A tryptophan on a helix of the target, flanked by a tyrosine and by small and branched aliphatic residues, is the most distinctive feature of the site examined here. The target is a HEAT repeat domain-containing protein from Pseudomonadota, possibly one domain of the full protein, and the binder is a 125-residue nanobody (VHH). All structures and binding effects described here are computational predictions; none has been measured.

Target sequence: METKDDVVGSLHEIYKNSGAGTSRQLAAVRALGRAGGPKAAQLLWQIYEGTSAGSVTQMACIAALGESARGF

Starting nanobody sequence: QVQLVESGGGSVQAGGSLRLSCAASGSTSSIKIMGWFRQAPGKEREGVAALVVKGGDTYYANSVKGRFTVSLDNAKNTVYLQMNSLKPEDTALYYCAALARLSGSSSGGGWKAYWGQGTQVTVSA

Here is the predicted structure of the unmutated complex.
């Protein structure tokens, strides 16, 4: 049985294996936000803290963090 | 625990402005993100704007960029949504949300989400 935490973990792996700022990386970030919940919020927060201010990845993280609230 | 109370909703003609407020109370020091969502009848709730409390970074949905501004008054623990150049498409129930990190753990076990009850915004043509 696949859990939301398993899906979130898989999306995080896609993020880590994607080049910075690429459409694949940004899609993974958006999907983390859509999945939502505490694990997704934690991972998105870690990504946010590690991204450059104003980068496309940081902007996607802020959006995804907001979206993640729906999955709690 | 955190309580969120929205206010400032109402009816306005297209082209008008409204300012929504979301007052946070309770364990507010743990809040990391505050944001605004909206839900029109028959539609999924969608994110409108978000603000990272530390540093003030913001995000806006494409449909509201240039028209809406999110801001925070830390002294009052209140986030605002200034909505200008309103359109009938902006008609919705607007919700405030907060994400809080309730522990120092890096593993993610301490995150919580809080929601307000919503405030209605109606924009007539």
């Amino acid at each position: 049985m696949e859990t939301k935490d398993d899906v979130v973990g898989s999306l995080h792996e896609i993020y880590k294996n994607s080049g910075a700022g690429t459409s694949r990386q940004l899609a993974a970030v958006r999907a983390l936000g859509r999945a939502g919940g505490p694990k997704a919020a934690q991972l998105l927060w870690q990504i946010y803290e590690g991204t450059s201010a104003g980068s496309v990845t940081q902007m996607a993280c802020i959006a995804a963090l907001g979206e993640s609230a729906r999955g709690f | 625990q955190v309580q969120l109370v929205e206010s400032g909703g109402g009816s306005v003609q297209a082209g008008g402005s409204l300012r929504l407020s979301c007052a946070a109370s309770g364990s507010t020091s743990s809040i990391k993100i505050m944001g605004w969502f909206r839900q029109a009848p028959g539609k999924e709730r969608e994110g409108v704007a978000a603000l990272v409390v530390k540093g003030g970074d913001t995000y806006y949905a494409n449909s509201v960029k240039g028209r809406f501004t999110v801001s925070l008054d830390n002294a009052k623990n209140t986030v605002y949504l200034q909505m200008n150049s309103l359109k009938p498409e902006d008609t919705a129930l607007y919700y405030c949300a907060a994400l809080a990190r309730l522990s120092g753990s890096s593993s993610g076990g301490g995150w919580k989400a809080y929601w307000g009850q919503g405030t209605q915004v109606t924009v007539s043509a």

Residues are numbered sequentially along each chain, without an antibody numbering scheme. In the starting model, the nanobody's CDR1 and CDR2 cover a patch formed by target Trp45, Tyr48, Ile62 and Leu65. CDR3 lies across target Pro38, Ala41, Gln42, Trp45, Ala69 and Phe72. The framework also takes part, meeting target Gly66, Glu67, Ala69 and Arg70 and forming a salt bridge from its Glu44 to target Arg34. Each mutant carries one new mutation in the nanobody and is compared with the incumbent, the best design up to that point.

Trp111→Gln, in CDR3, ranks far lower than the starting design. The tryptophan lies against target Pro38, Ala41, Gln42, Trp45 and Phe72, and forms a hydrogen bond with Gln42. With glutamine, the nanobody cannot be placed on the target with confidence. Glutamine can still make hydrogen bonds, but it lacks a broad, flat ring, and the likely inference is that this largely nonpolar hollow needs the ring's surface.

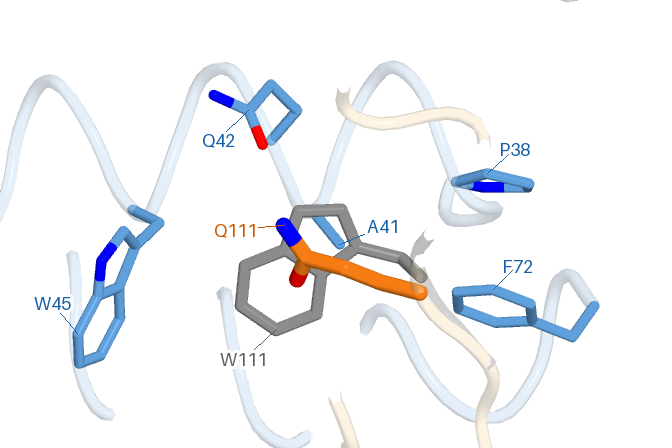
Trp111→Gln laid onto the incumbent's pose, with the old side chain in gray, the new one in orange, and target Pro38, Ala41, Gln42, Trp45 and Phe72 in blue. The close-ups each come from a single predicted structure, whose polar contacts are dashed; the text goes by what most predictions agree on, which may be fewer bonds.

For Val52→Thr, in CDR2, the predicted effect is strongly negative. The valine nestles among target Trp45, Tyr48 and Ile62, whereas the mutant yields no reliable model of the complex. Threonine has nearly the shape of valine, with a hydroxyl in place of one methyl group. The result therefore points to polarity: a hydroxyl enclosed by these hydrophobic side chains would probably give up its water without finding a good partner.

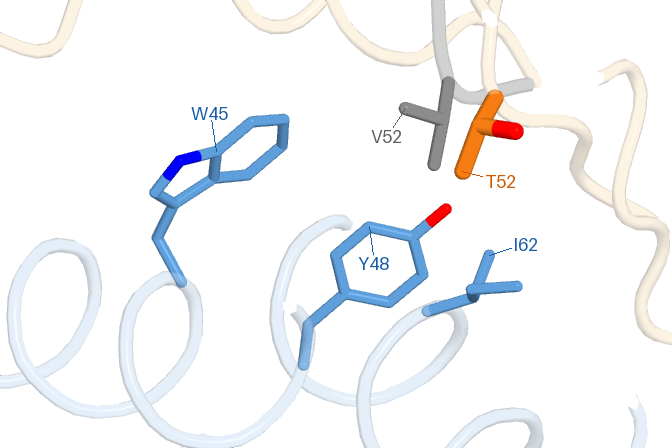
Val52→Thr with target Trp45, Tyr48 and Ile62.

The CDR1 mutant Lys32→Phe ranks much lower. The lysine rests against target Trp45, and the phenylalanine leaves the binding arrangement uncertain. A lysine can lay its flexible carbon chain along an indole ring while its charged tip stays in water or interacts with the ring face. A rigid phenyl group may be unable to follow the same path, even though pairing two aromatic rings seems chemically reasonable.

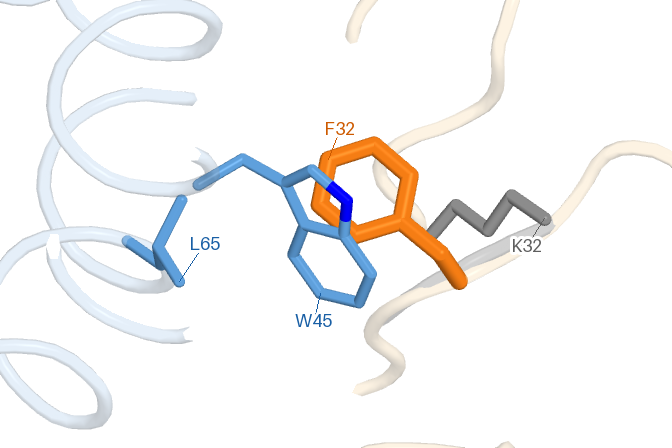
Lys32→Phe laid onto the incumbent's pose, with target Trp45 and Leu65.

Lys112→Leu, in CDR3, ranks about level with the incumbent. Both side chains only graze target Phe72, and elsewhere the mutant loses the contact between nanobody Leu99 and target Leu65. Replacing a charge with an aliphatic group at this peripheral position brings no evident net benefit, so the lysine stays.

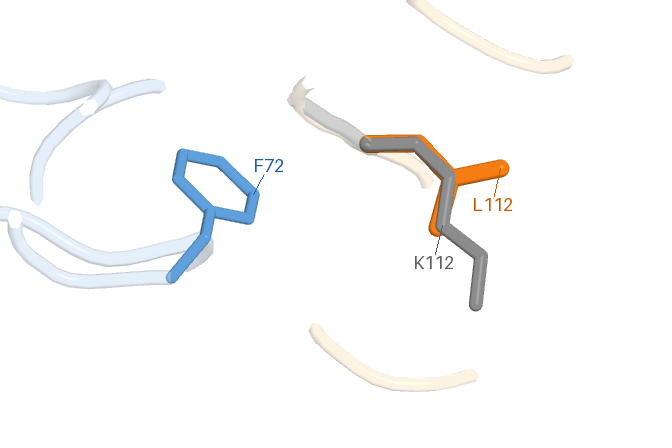
Lys112→Leu with target Phe72.

With Ser106→Arg, also in CDR3, the predicted effect is neutral. The serine forms a backbone hydrogen bond with target Gln42, while the arginine merely brushes target Gln42 and Gln46. That hydrogen bond thus appears dispensable, and the longer side chain finds no firm partner. The mutation is not kept.

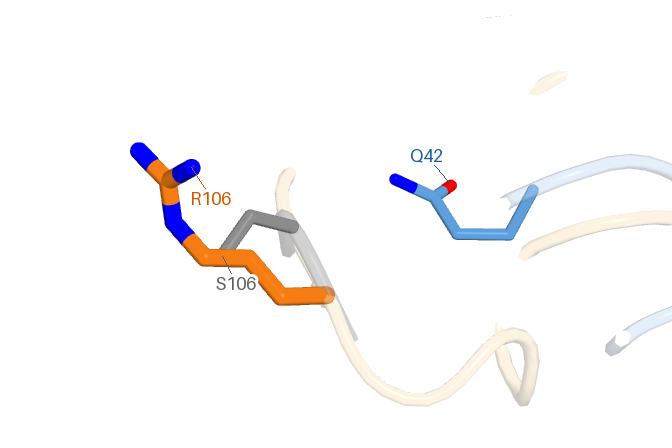
Ser106→Arg with target Gln42.

Ala113→Leu, near the end of CDR3, ranks far lower. The alanine's methyl group fits against target Ala69 and Phe72, and with leucine no dependable docking is predicted. Both residues are nonpolar, so size is the probable cause. Where the two chains approach this closely, a longer side chain could push them apart.

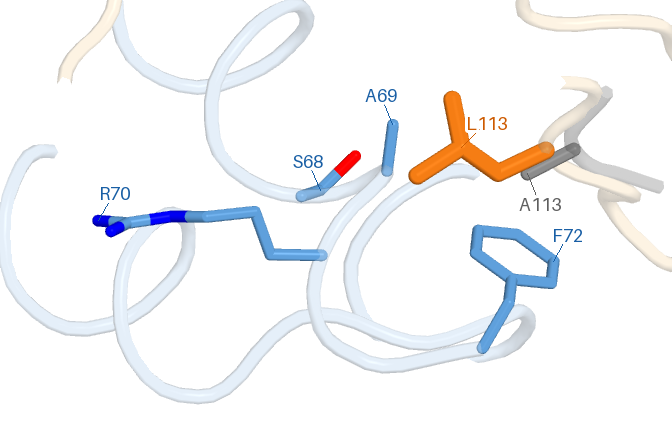
Ala113→Leu laid onto the incumbent's pose, with target Ser68, Ala69, Arg70 and Phe72.

Lys112→Tyr, in CDR3, ranks higher and becomes the incumbent. Like the lysine, the tyrosine makes only glancing contact with target Phe72, so the contacts do not explain the gain. An aromatic side chain might help to hold CDR3 in shape, but this is conjecture. Tyr112 is carried into the mutants that follow.

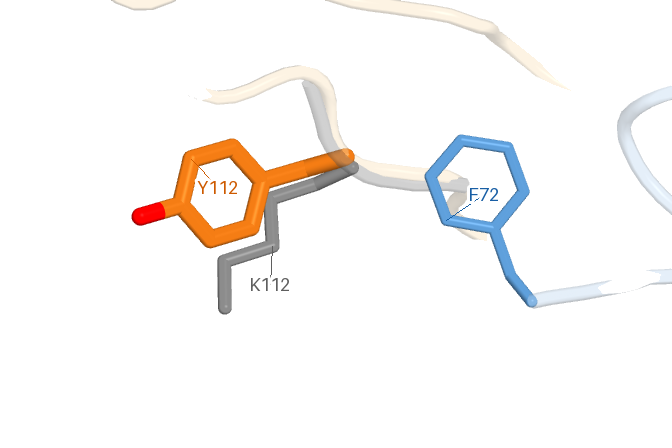
Lys112→Tyr with target Phe72.

For Tyr112→Val at the same position, the predicted effect is negative. Contact with target Phe72 remains marginal, and nanobody Leu99 loses its contact with target Leu65. The leucine mutant at position 112 loses the same contact without falling in rank, so that loss is not a sufficient explanation. Since neither aliphatic residue reproduces the gain from tyrosine, hydrophobicity alone does not seem to be what helps here, and Tyr112 remains.

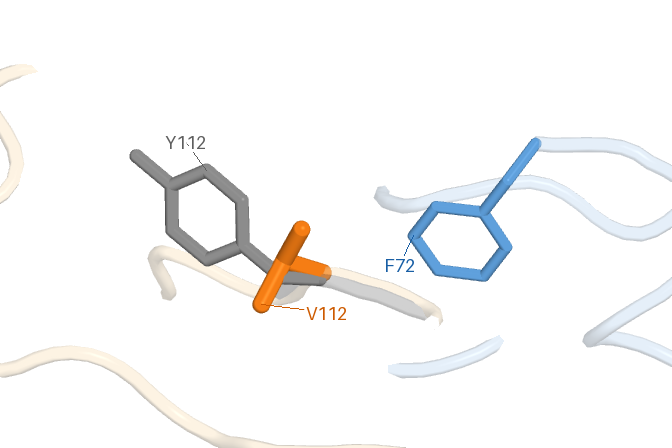
Tyr112→Val with target Phe72.

The CDR2 mutant Asp57→Arg ranks far below the incumbent. The aspartate forms a hydrogen bond with target Tyr48 and lies against target Ile62, and the arginine mutant has no well-defined position on the target. A carboxylate is a good acceptor for a tyrosine hydroxyl. Arginine is much longer, oppositely charged and a hydrogen-bond donor, so any of these differences could be responsible.

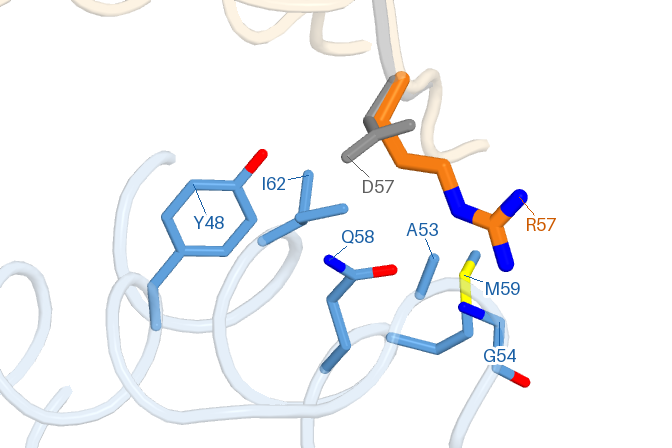
Asp57→Arg laid onto the incumbent's pose, with target Tyr48, Ala53, Gly54, Gln58, Met59 and Ile62.

Asp57→Ser likewise has a large negative predicted effect. The model again fails to settle on a complex once the aspartate's contacts with target Tyr48 and Ile62 are given up. Serine is small and polar, so excess bulk cannot account for both results at this position. Their common feature is the missing carboxylate, which suggests that its reach and its strength as an acceptor are what suit Tyr48.

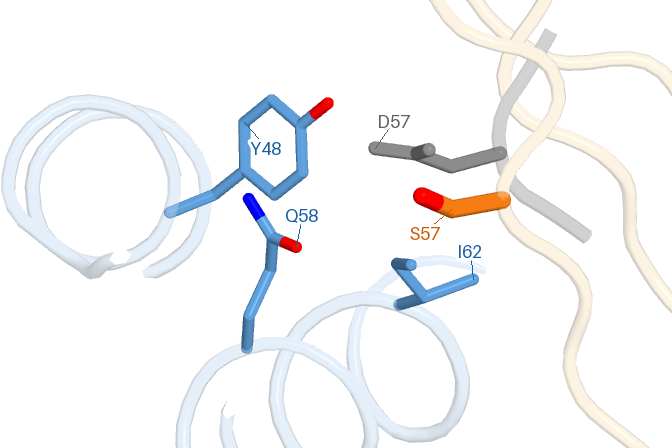
Asp57→Ser with target Tyr48, Gln58 and Ile62.

Ala113→Val, in CDR3, ranks much lower. The snug fit of alanine against target Ala69 and Phe72 gives way to an unreliable placement of the nanobody. Valine is a smaller step up in size than leucine, but it branches right next to the backbone. Even this modest addition appears to be more than the space allows.

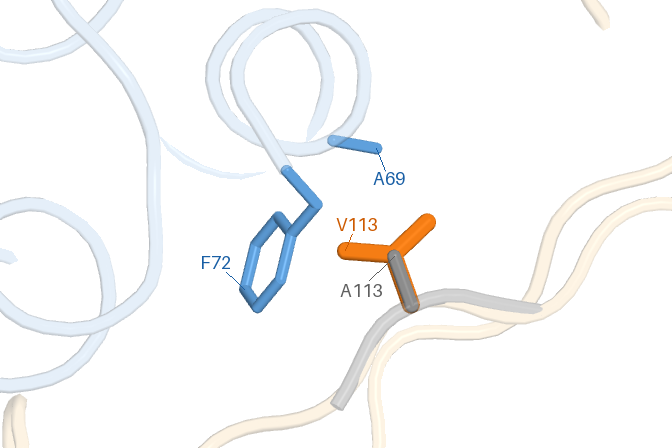
Ala113→Val laid onto the incumbent's pose, with target Ala69 and Phe72.

For Ile33→Leu, in CDR1, the predicted effect is positive, and this mutant takes over as the incumbent. The isoleucine touches target Trp45 and Leu65, whereas the leucine retains only the Leu65 contact, so added contact is not the explanation. The two residues are isomers, and moving the branch one carbon away from the backbone may allow a more relaxed fit against the target helix. The design now carries Leu33 and Tyr112.

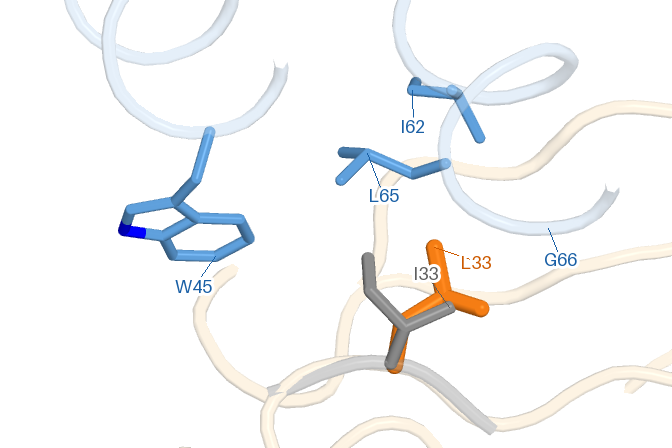
Ile33→Leu with target Trp45, Ile62, Leu65 and Gly66.

Ala113→Trp, in CDR3, ranks far lower. In place of the alanine's close contact with target Ala69 and Phe72, the prediction offers no trustworthy interface. An indole could in principle stack with Phe72, but there seems to be no room for it. Valine, leucine and tryptophan differ greatly in shape and all fare badly, which is consistent with a tight limit on size.

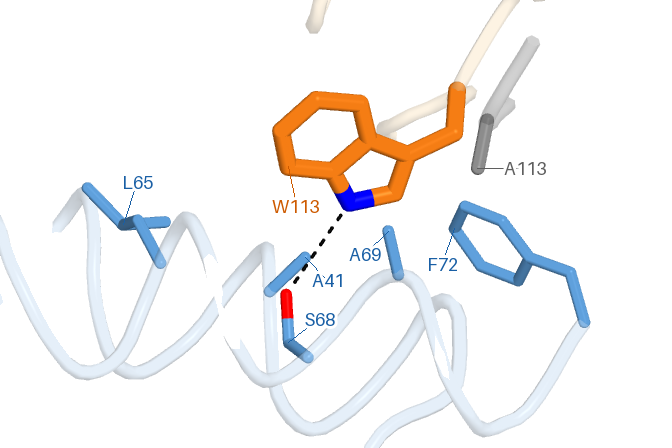
Ala113→Trp with target Ala41, Leu65, Ser68, Ala69 and Phe72.

With Trp111→Tyr, in CDR3, the predicted effect is strongly negative. In the incumbent the tryptophan still spans target Pro38, Ala41, Gln42, Trp45 and Phe72, although its hydrogen bond to Gln42 is no longer seen. The tyrosine mutant cannot be positioned with any certainty. Taken with the glutamine result, this suggests that aromatic character alone is insufficient and that the hollow calls for the full size and shape of the two-ring indole.

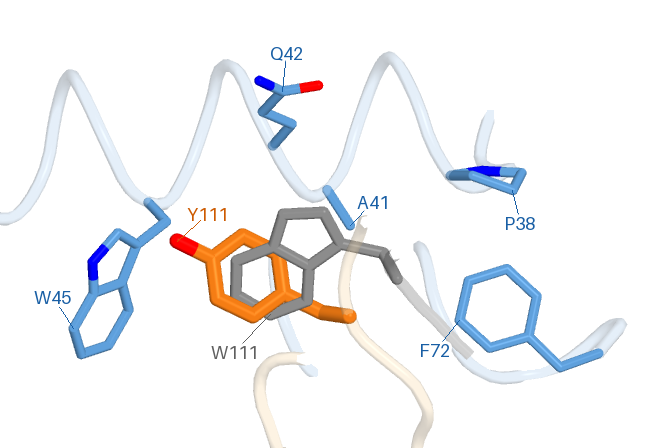
Trp111→Tyr with target Pro38, Ala41, Gln42, Trp45 and Phe72.

Gly108→His, in CDR3, leaves the ranking essentially unchanged. The glycine only skims target Pro38 and Gln42, while the histidine forms a hydrogen bond with target Asp5 and lies against target Pro38 and Lys39. These new contacts are at the exposed rim of the site, where their benefit may be offset by the cost of displacing water and fixing a mobile loop. The glycine is retained.

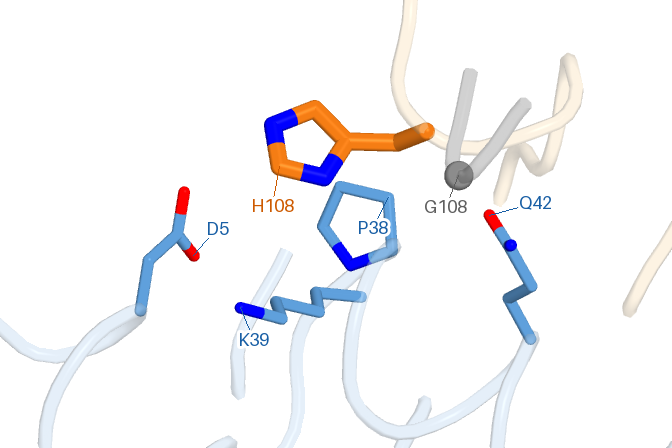
Gly108→His with target Asp5, Pro38, Lys39 and Gln42.

Ala50→Met, in CDR2, ranks higher and is the new incumbent. The alanine hardly reaches target Ile62, whereas the methionine sits against both Ile62 and Gly66 of the target. Nanobody Leu99 also changes partners, gaining target Ala41 and losing target Ala69. A glycine leaves a shallow depression on a helix surface, and the flexible, nonpolar methionine plausibly fills space there that alanine leaves empty. Met50 is carried forward with Leu33 and Tyr112.

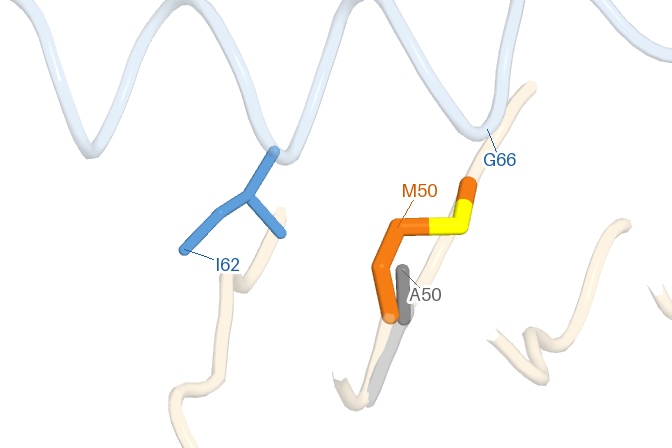
Ala50→Met with target Ile62 and Gly66.

The CDR1 mutant Leu33→His ranks much lower. The leucine lies against target Leu65, and with histidine the model of the complex becomes unreliable. A flat, polar imidazole is probably a poor match for this nonpolar stretch of helix. Isoleucine and leucine both support a defined interface, so the position appears to call for an aliphatic side chain.

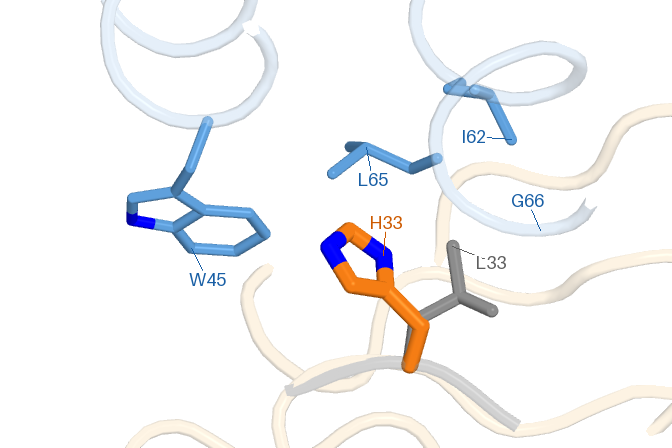
Leu33→His laid onto the incumbent's pose, with target Trp45, Ile62, Leu65 and Gly66.

For Gly108→Ser, in CDR3, the predicted effect is negligible. In the incumbent the glycine makes only faint contact with target Gln42, and the serine comes to rest against target Pro38. As with histidine, added contact at this edge does not raise the rank, and the mutation is not adopted.

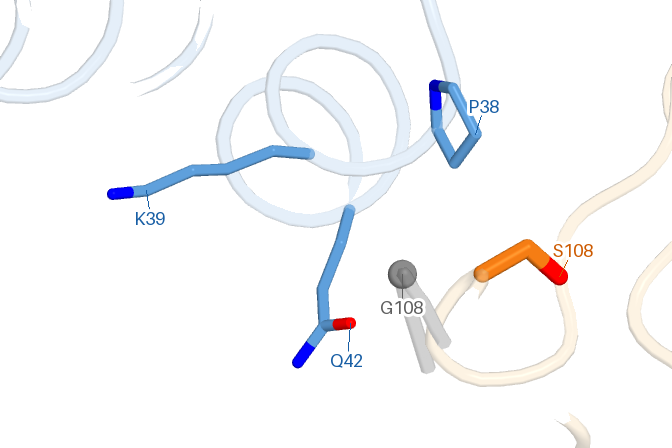
Gly108→Ser with target Pro38, Lys39 and Gln42.

The best design overall carries Ile33→Leu, Ala50→Met and Lys112→Tyr. It ranks far higher than the starting nanobody, and its interface is predicted with confidence.

Final nanobody sequence: QVQLVESGGGSVQAGGSLRLSCAASGSTSSIKLMGWFRQAPGKEREGVAMLVVKGGDTYYANSVKGRFTVSLDNAKNTVYLQMNSLKPEDTALYYCAALARLSGSSSGGGWYAYWGQGTQVTVSA

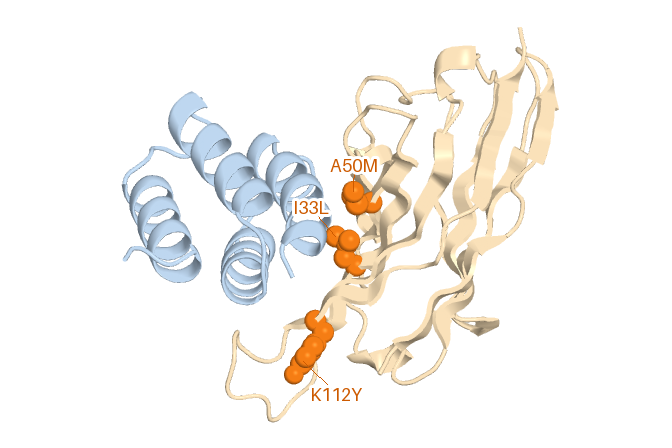
The whole final complex, with the target in pale blue, the nanobody in pale orange, and the side chains that differ from the start as orange spheres.

For this target, the predictions favor a closely fitted, mostly nonpolar surface with a few precisely placed polar groups. In CDR3, they favor tryptophan at position 111 for the hollow bounded by target Pro38, Ala41, Gln42, Trp45 and Phe72, and a residue as small as alanine at 113, against target Ala69 and Phe72. Around target Trp45, Tyr48 and Ile62, the preferred nanobody residues are a flexible lysine at 32, a nonpolar valine at 52 and an aspartate at 57, which in the final model forms hydrogen bonds with target Tyr48 and Gln58. Leucine at 33 suits target Leu65, and methionine at 50 suits the surface over target Ile62 and Gly66. Tyrosine is favored at 112, although direct contact does not explain why.

Other nanobody residues contribute to the final modelled interface but are untested by mutation. Tyr59 covers target Met59, Ile62 and Ala63, and Leu99 meets target Ala41, Leu65 and Phe72. In the framework, Phe37 and Trp115 lie against target Arg70, the backbone of Arg45 forms a hydrogen bond with that same arginine, and Glu44 forms salt bridges with target Arg34 and Arg70.

The predictions argue against enlarging nanobody position 113, shrinking the ring at 111, putting polar groups at 33 or 52, placing phenylalanine at 32, or removing the carboxylate at 57. The changes tried at rim positions 106 and 108 are tolerated but bring no predicted gain in binding, even when they add contacts.